The target is an S-protein homolog from soapwort, Saponaria officinalis. Its site is a stretch of beta strands and adjoining loops, with a mix of aromatic, aliphatic and charged side chains.

Target sequence: MNSYKKINAFILTLFLLSNVFITSSCSSSIQDNNDVSKVVPNLHFCYSLMPNTLIHIANYLNQGAALTVHCKSKDDDLGTQILDFGRYFEFRFKPNFWGTTLFYCDFSWSGGKQHIDIYKYKRDLHRCCDNCVWNVDNMGMHGINKFTIKSDVEFTWNTTI

The first lead is this 67-residue minibinder: VKVVVEDENGDVVVLDGSDDDDEDDNDIYVRVSLPVPDEDNGDIIIVDRYIRYFRKDGKQYKKIWTQ

Here is the predicted structure of the unmutated complex.
Amino acid sequence: MNSYKKINAFILTLFLLSNVFITSSCSSSIQDNNDVSKVVPNLHFCYSLMPNTLIHIANYLNQGAALTVHCKSKDDDLGTQILDFGRYFEFRFKPNFWGTTLFYCDFSWSGGKQHIDIYKYKRDLHRCCDNCVWNVDNMGMHGINKFTIKSDVEFTWNTTI
Amino acid sequence: VKVVVEDENGDVVVLDGSDDDDEDDNDIYVRVSLPVPDEDNGDIIIVDRYIRYFRKDGKQYKKIWTQ
């Protein structure tokens, strides 16, 4: 009796969690199906599944504020950089075979801080391909789509400090 | 040709130049735009520093140069 109850509750809990994630993904796709002109699929794909990839991070904070950037992956620490206005930090790498390459960065300045995934293979391969540009300003961090030359990934500052 | 690298502890190490001839797909290349004072007049100028992060015998090193 108790074992049966525990198994059913555990299975139901896992099912609900799985449904939340799956339903969220499916609902987004299904709701956009009724207006194809409103949802423009990515008409561009990267020429390679493993391009030699550049990340470019530029400081455009107002009033000469310096930007502190610290980027890492699982195996590599790229060090802390302090960027004055108009300066940039770049790094170049080749994504791994398994499509799991991940770089994350901590950003801070006098007006806020944030932690973001600056590169995720699944998110970024077909949006910025081999040239992933991030413009950082007082409104946040703006990831530029290589093909449209417009921001398509955006993060805002955490200002509760 | 001198090859100046830093080890995982930040210590400066000099390696044989033949060790940096073998590029690896796992290498990471960094470029940093740095403001520095001009030695002649103190005005701020921009220089680029290049860093290659590579591994040898399970240890991480970085090779630093300017162009």

Every structure and outcome here is a computer prediction, and none is a laboratory measurement.

Binder Ile46, on strand 3, rests against target Arg87. What does Ile46Val do? Predicted affinity is about unchanged, so the starting design remains the current lead. Valine only grazes Arg87, which suggests that this contact contributes little.

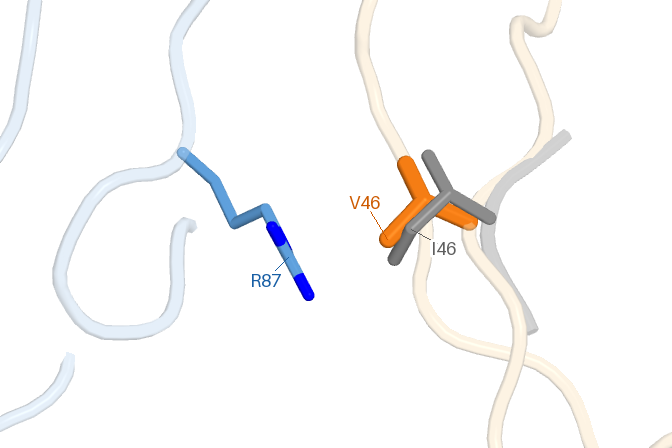
Ile46Val beside target Arg87, with the old side chain gray, the new one orange and the target blue. Dashes in these pictures mark polar contacts in a single prediction; a bond that most other predictions lack is treated as absent in the text.

Binder Ser33 pairs its backbone with target Tyr88, and binder Asp48 hydrogen-bonds to the same tyrosine. Binder Arg55 bonds to the backbone of target Asp75 and forms a salt bridge with Asp76. How do Ser33Trp, Asp48Leu and Arg55Glu fare together? The predicted effect is negative, and the edits are dropped. The binder cannot be placed reliably. Crowding by tryptophan, a lost hydrogen bond or repulsion from the acidic loop could each be responsible.

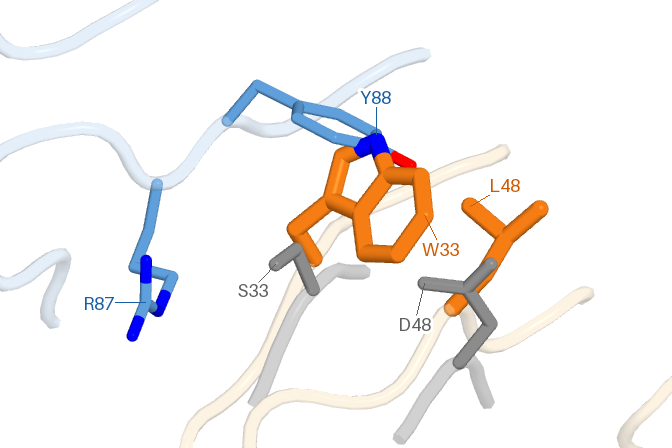
Ser33Trp and Asp48Leu near target Arg87 and Tyr88.

What follows from Arg31Asp, Ile46Leu and Tyr53Thr? Binder Arg31 hydrogen-bonds to target Tyr88 and forms a salt bridge with Glu90. Binder Ile46 touches target Arg87, while binder Tyr53 lies against target Leu78 and bonds to its backbone. Predicted affinity falls, and the current lead stays. No dependable complex emerges. Placing an acid beside Glu90 is one plausible cause, though it is not tested alone.

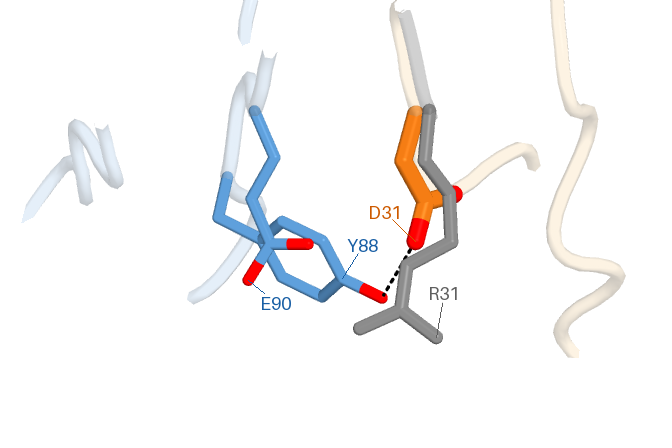
Arg31Asp with target Tyr88 and Glu90.

Binder Tyr29 pairs its backbone with target Arg92, Val32 sits against target Gln81 and Phe89, and Tyr53 meets target Leu78. What about Tyr29Phe, Val32Thr and Tyr53Asp? This design is predicted to bind worse and is set aside. Its placement is uncertain, but polar groups at 32 and 53 may suit their hydrophobic neighbors poorly.

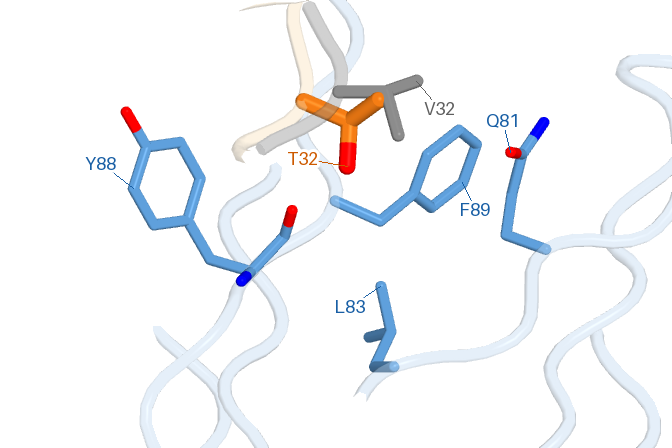
Val32Thr among target Gln81, Leu83, Tyr88 and Phe89.

Binder Asp25 forms a salt bridge with target Lys94, and Val30 touches target Phe89. What comes of Asp25Thr with Val30Thr? The predicted effect is roughly neutral, and neither edit is kept. Thr25 still touches Lys94 without the charge pairing, while Thr30 meets target Leu78, Phe89 and Phe91. Threonine probably fits because it is shaped like valine, although the two edits could also offset each other.

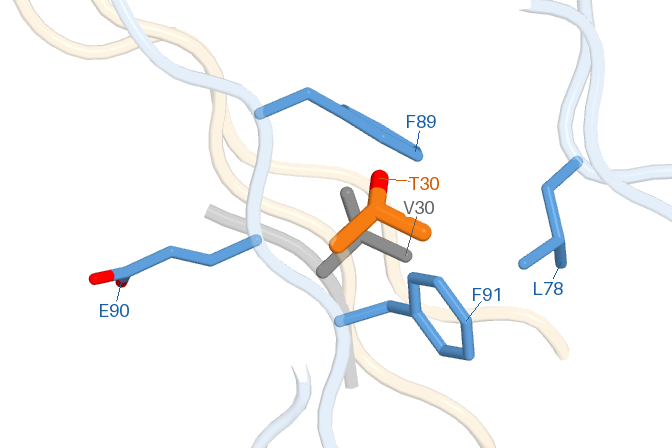
Val30Thr with target Leu78, Phe89 and Phe91.

How does Val30Ile alone fare in that spot against target Phe89? Predicted affinity falls, so valine stays. The binder no longer has a well-defined position. Isoleucine adds just one carbon, which suggests that space here is tight.

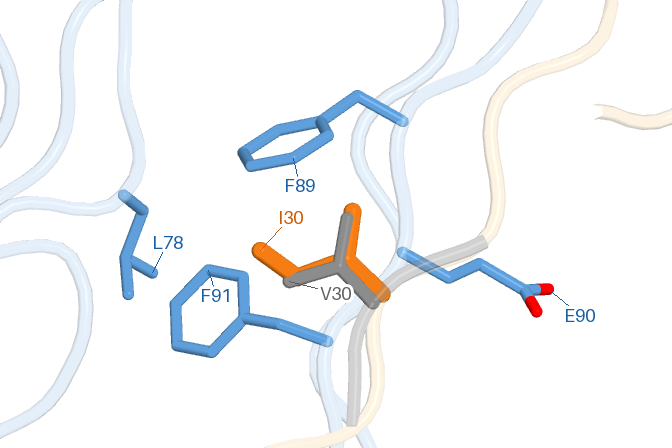
Val30Ile with target Leu78, Phe89 and Phe91.

Binder Ile28 nestles among target Asp76, Leu78, Phe91 and Phe103. Binder Arg31 engages target Tyr88 and Glu90, and Ile46 touches target Arg87. What happens with Ile28Tyr, Arg31Met and Ile46Leu? The predicted effect is negative, and the current lead holds. The new contacts cannot be trusted. Tyrosine may overfill the space around position 28, and methionine cannot form arginine's salt bridge.

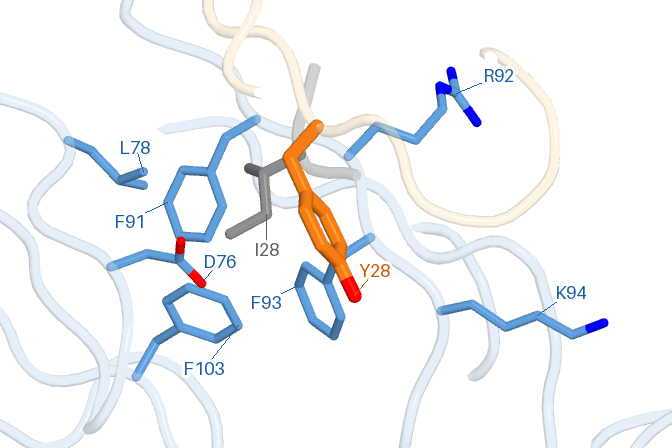
Ile28Tyr among target Asp76, Leu78, Phe91 and Phe103.

Binder Tyr53 covers target Leu78 and hydrogen-bonds to its backbone. What does Tyr53Gly do by itself? The design is predicted to bind worse and is discarded. No clear binding arrangement remains. Glycine offers Leu78 no side chain, and its flexibility may also loosen the binder's strand.

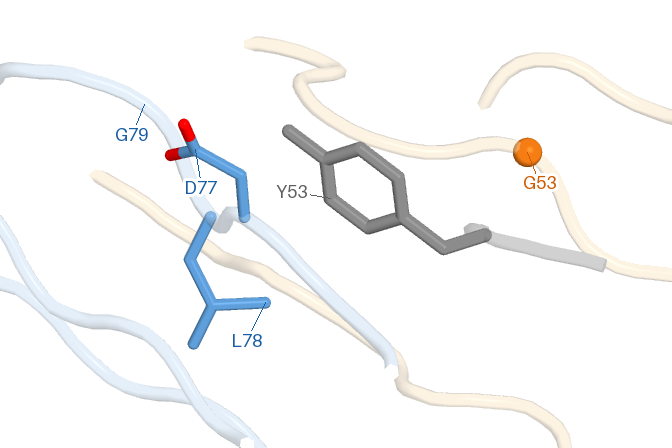
Tyr53Gly beside target Asp77, Leu78 and Gly79.

Binder Asp25 and Arg55 form salt bridges with target Lys94 and Asp76 respectively, and binder Gln60 hydrogen-bonds to Asp76. Where do Asp25Glu, Arg55Gln and Gln60Leu take the design? Predicted affinity falls, and none is carried forward. The binder's location becomes doubtful. Since glutamate keeps the charge at 25, weaker polar attachment to the target's acidic loop is a reasonable suspect.

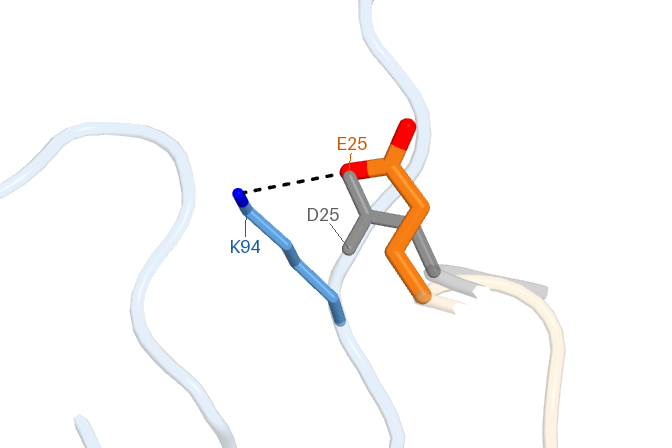
Asp25Glu beside target Lys94.

What results from Ile28Pro, Ile46Val and Tyr53Thr, whose original residues meet the target's Phe91 patch, Arg87 and Leu78 respectively? The predicted effect is negative, leaving the current lead in place. The complex is too uncertain to interpret. Ile46Val is neutral alone, so suspicion falls on proline disrupting strand 2 or threonine covering Leu78 poorly.

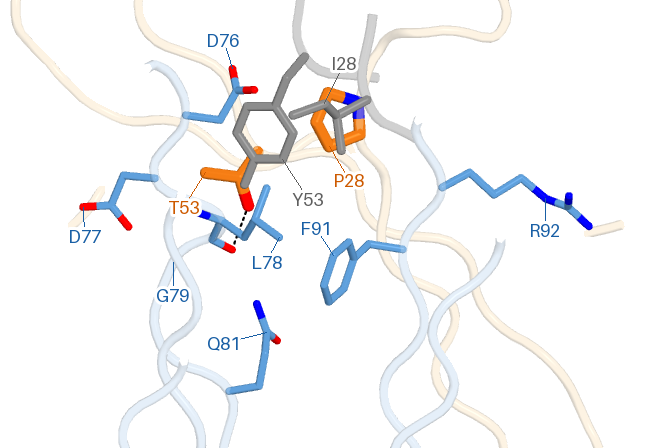
Ile28Pro and Tyr53Thr near target Asp76, Leu78 and Phe91.

Binder Pro35, on strand 2, only brushes target Asp84. What does Pro35Leu do? Predicted affinity rises sharply, and this design becomes the current lead. Leu35 lies against target Asp84 and Arg87, and binder Ser33 gains a hydrogen bond to Arg87. Leucine probably reaches the nonpolar stems of these charged side chains, while removing proline may let the strand settle.

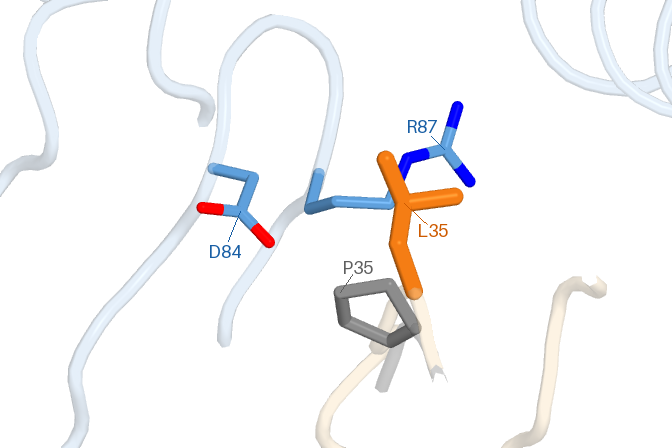
Pro35Leu with target Asp84 and Arg87.

Binder Tyr29 meets target Arg92 through its backbone, and Tyr53 both touches and hydrogen-bonds to target Leu78. How do Tyr29Phe and Tyr53His fare? The design is predicted to bind better, and both edits join the current lead. Phe29 keeps the backbone pairing, His53 stays against Leu78 without the hydrogen bond, and binder Val30 now reaches Leu78 too. A ring at 53 may matter more than that bond, but neither edit can be credited alone.

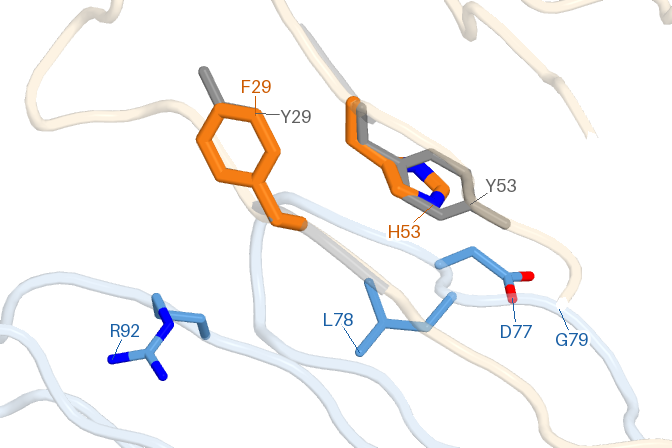
Tyr29Phe and Tyr53His with target Leu78 and Arg92.

Binder Ser33 now hydrogen-bonds to target Arg87 and pairs its backbone with Tyr88. What is the effect of Ser33Met? Predicted affinity falls steeply, so serine stays. Methionine touches both residues but makes neither bond. Binder Phe29 gains packing against target Arg92, while Arg31 loses its packing against target Glu90. The longer side chain seems to disturb the strand pairing.

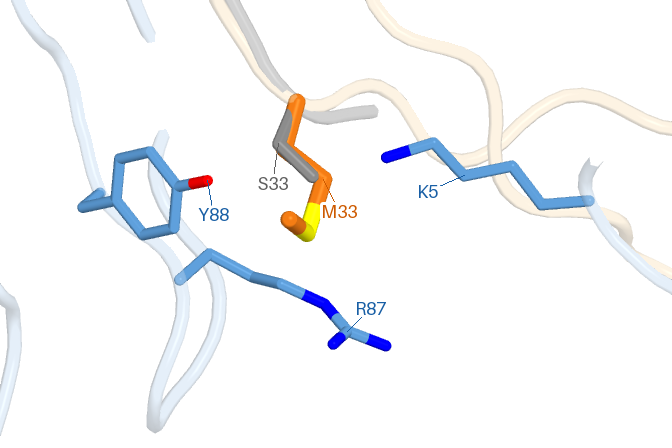
Ser33Met near target Lys5, Arg87 and Tyr88.

Binder Asn41 sits in a loop with no lasting target contact. What does Asn41Thr change? Predicted affinity stays about level, and the edit is not retained. Threonine also makes no consistent contact, which likely explains the result.

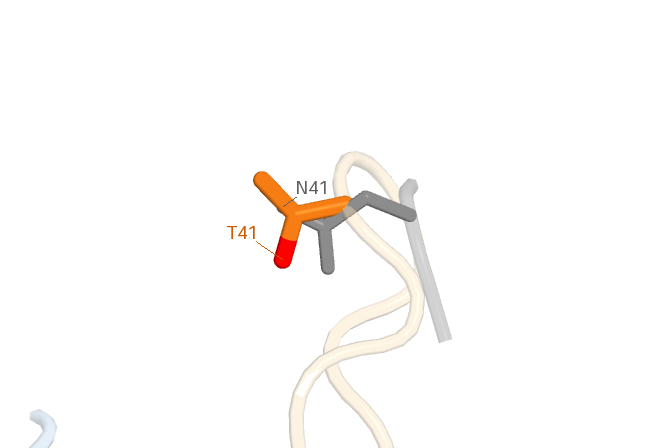
Asn41Thr, with no target residue near enough to show.

Binder Asp27 skims target Arg92 and Phe93, Leu34 skims target Ile82 and Arg87, and Leu35 rests on target Asp84 and Arg87. What about Asp27Glu, Leu34Trp and Leu35Phe? The predicted effect is strongly negative, and the current lead stands. Glu27 remains peripheral and Trp34 leans on Arg87. Phe35 leaves Asp84 for target Gly86 and bonds to Arg87 through its backbone. Binder Asp25 loses target Lys94, and Ser33 loses its bond to Arg87, so the bulky rings may be shifting the binder.

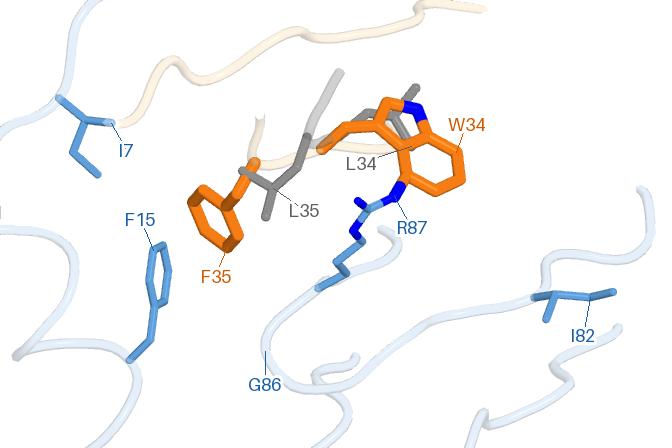
Leu34Trp and Leu35Phe near target Ile82, Gly86 and Arg87.

With binder Leu35 against target Asp84 and Arg87, and Ile51 just reaching target Gln81, how do Leu35Lys and Ile51Leu fare? The design is predicted to bind far worse and is dropped. Lys35 keeps both neighbors, but Leu51 has no stable contact. Binder Val30 loses target Leu78, and Gln60 loses a bond to the backbone of target Asp75. Repulsion between lysine and Arg87 may contribute, as may altered packing at 51.

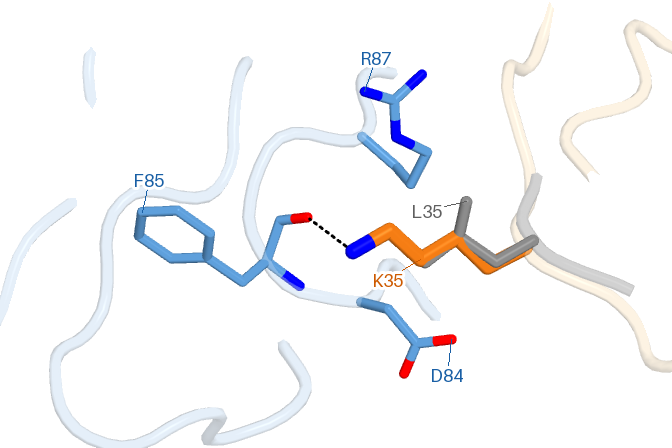
Leu35Lys with target Asp84, Phe85 and Arg87.

Binder Arg31 lies across target Tyr88 and Glu90, hydrogen-bonding to the tyrosine, while Gln60 bonds to the backbone of target Asp75. What do Arg31Ala and Gln60Asn bring? Predicted affinity falls greatly, and neither is kept. No convincing bound structure appears. Alanine cannot reproduce arginine's side-chain contacts, and asparagine may fall short of the loop, so either could be responsible.

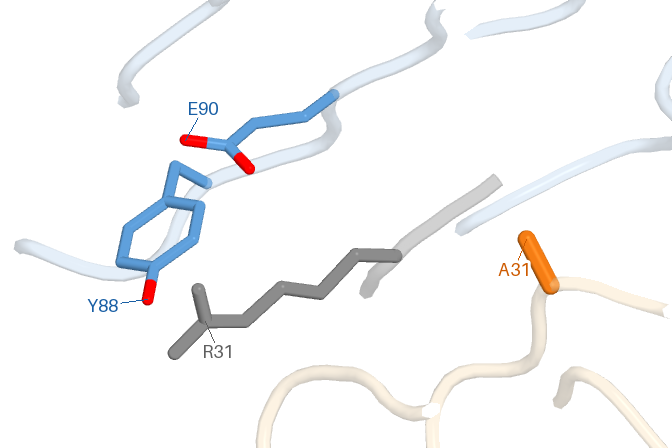
Arg31Ala with target Tyr88 and Glu90.

Binder Val14 in a loop, Ile44 on strand 3 and Lys62 on strand 4 make no sustained target contact. What follows from Val14Glu, Ile44Leu and Lys62Arg? The predicted effect is positive, and all three enter the current lead. The new residues make no sustained contact either, so the interface does not explain the gain.

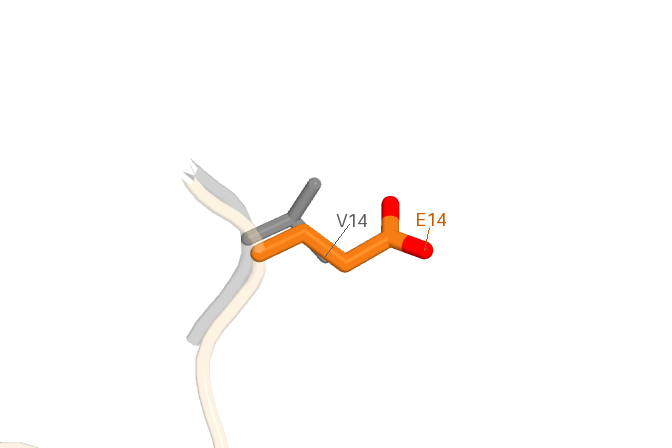
Val14Glu, with no target residue near enough to show.

That design is the best overall and is predicted to bind far better than the start. It carries Val14Glu, Tyr29Phe, Pro35Leu, Ile44Leu, Tyr53His and Lys62Arg, and its interface is modelled with confidence.

Final sequence: VKVVVEDENGDVVELDGSDDDDEDDNDIFVRVSLLVPDEDNGDLIIVDRYIRHFRKDGKQYRKIWTQ

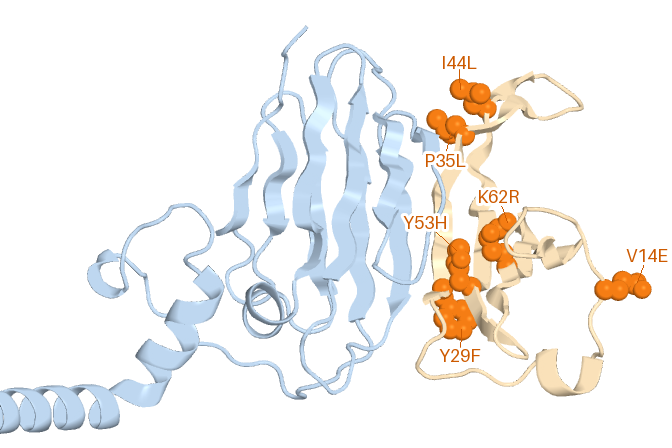
The final complex, with the target pale blue, the binder pale orange and the changed side chains as orange spheres.

The predictions favor a binder strand whose backbone at 29, 31 and 33 pairs with target Arg92, Glu90 and Tyr88. On one face, binder Ile28, a valine-sized residue at 30 and Val32 cover the target's hydrophobic patch of Leu78, Phe89, Phe91 and Phe103. On the other, the favored residues are a long arginine at 31 across target Tyr88 and Glu90, and a small, hydrogen-bonding serine at 33. Leucine at 35, against target Arg87, gives the clearest single gain. Around this strand, the best design keeps a ring at 53 on target Leu78, and Arg55 and Gln60 bonded to the target's acidic loop. The contacts at binder 25 and 46 appear more forgiving.

The predictions argue against extra bulk at 30 or 33, proline at 35 and glycine at 53. Less certainly, because those edits come in groups, they also disfavor proline or tyrosine at 28, lysine at 35, large rings at 34 and 35, and replacing Arg31, Arg55 or Gln60.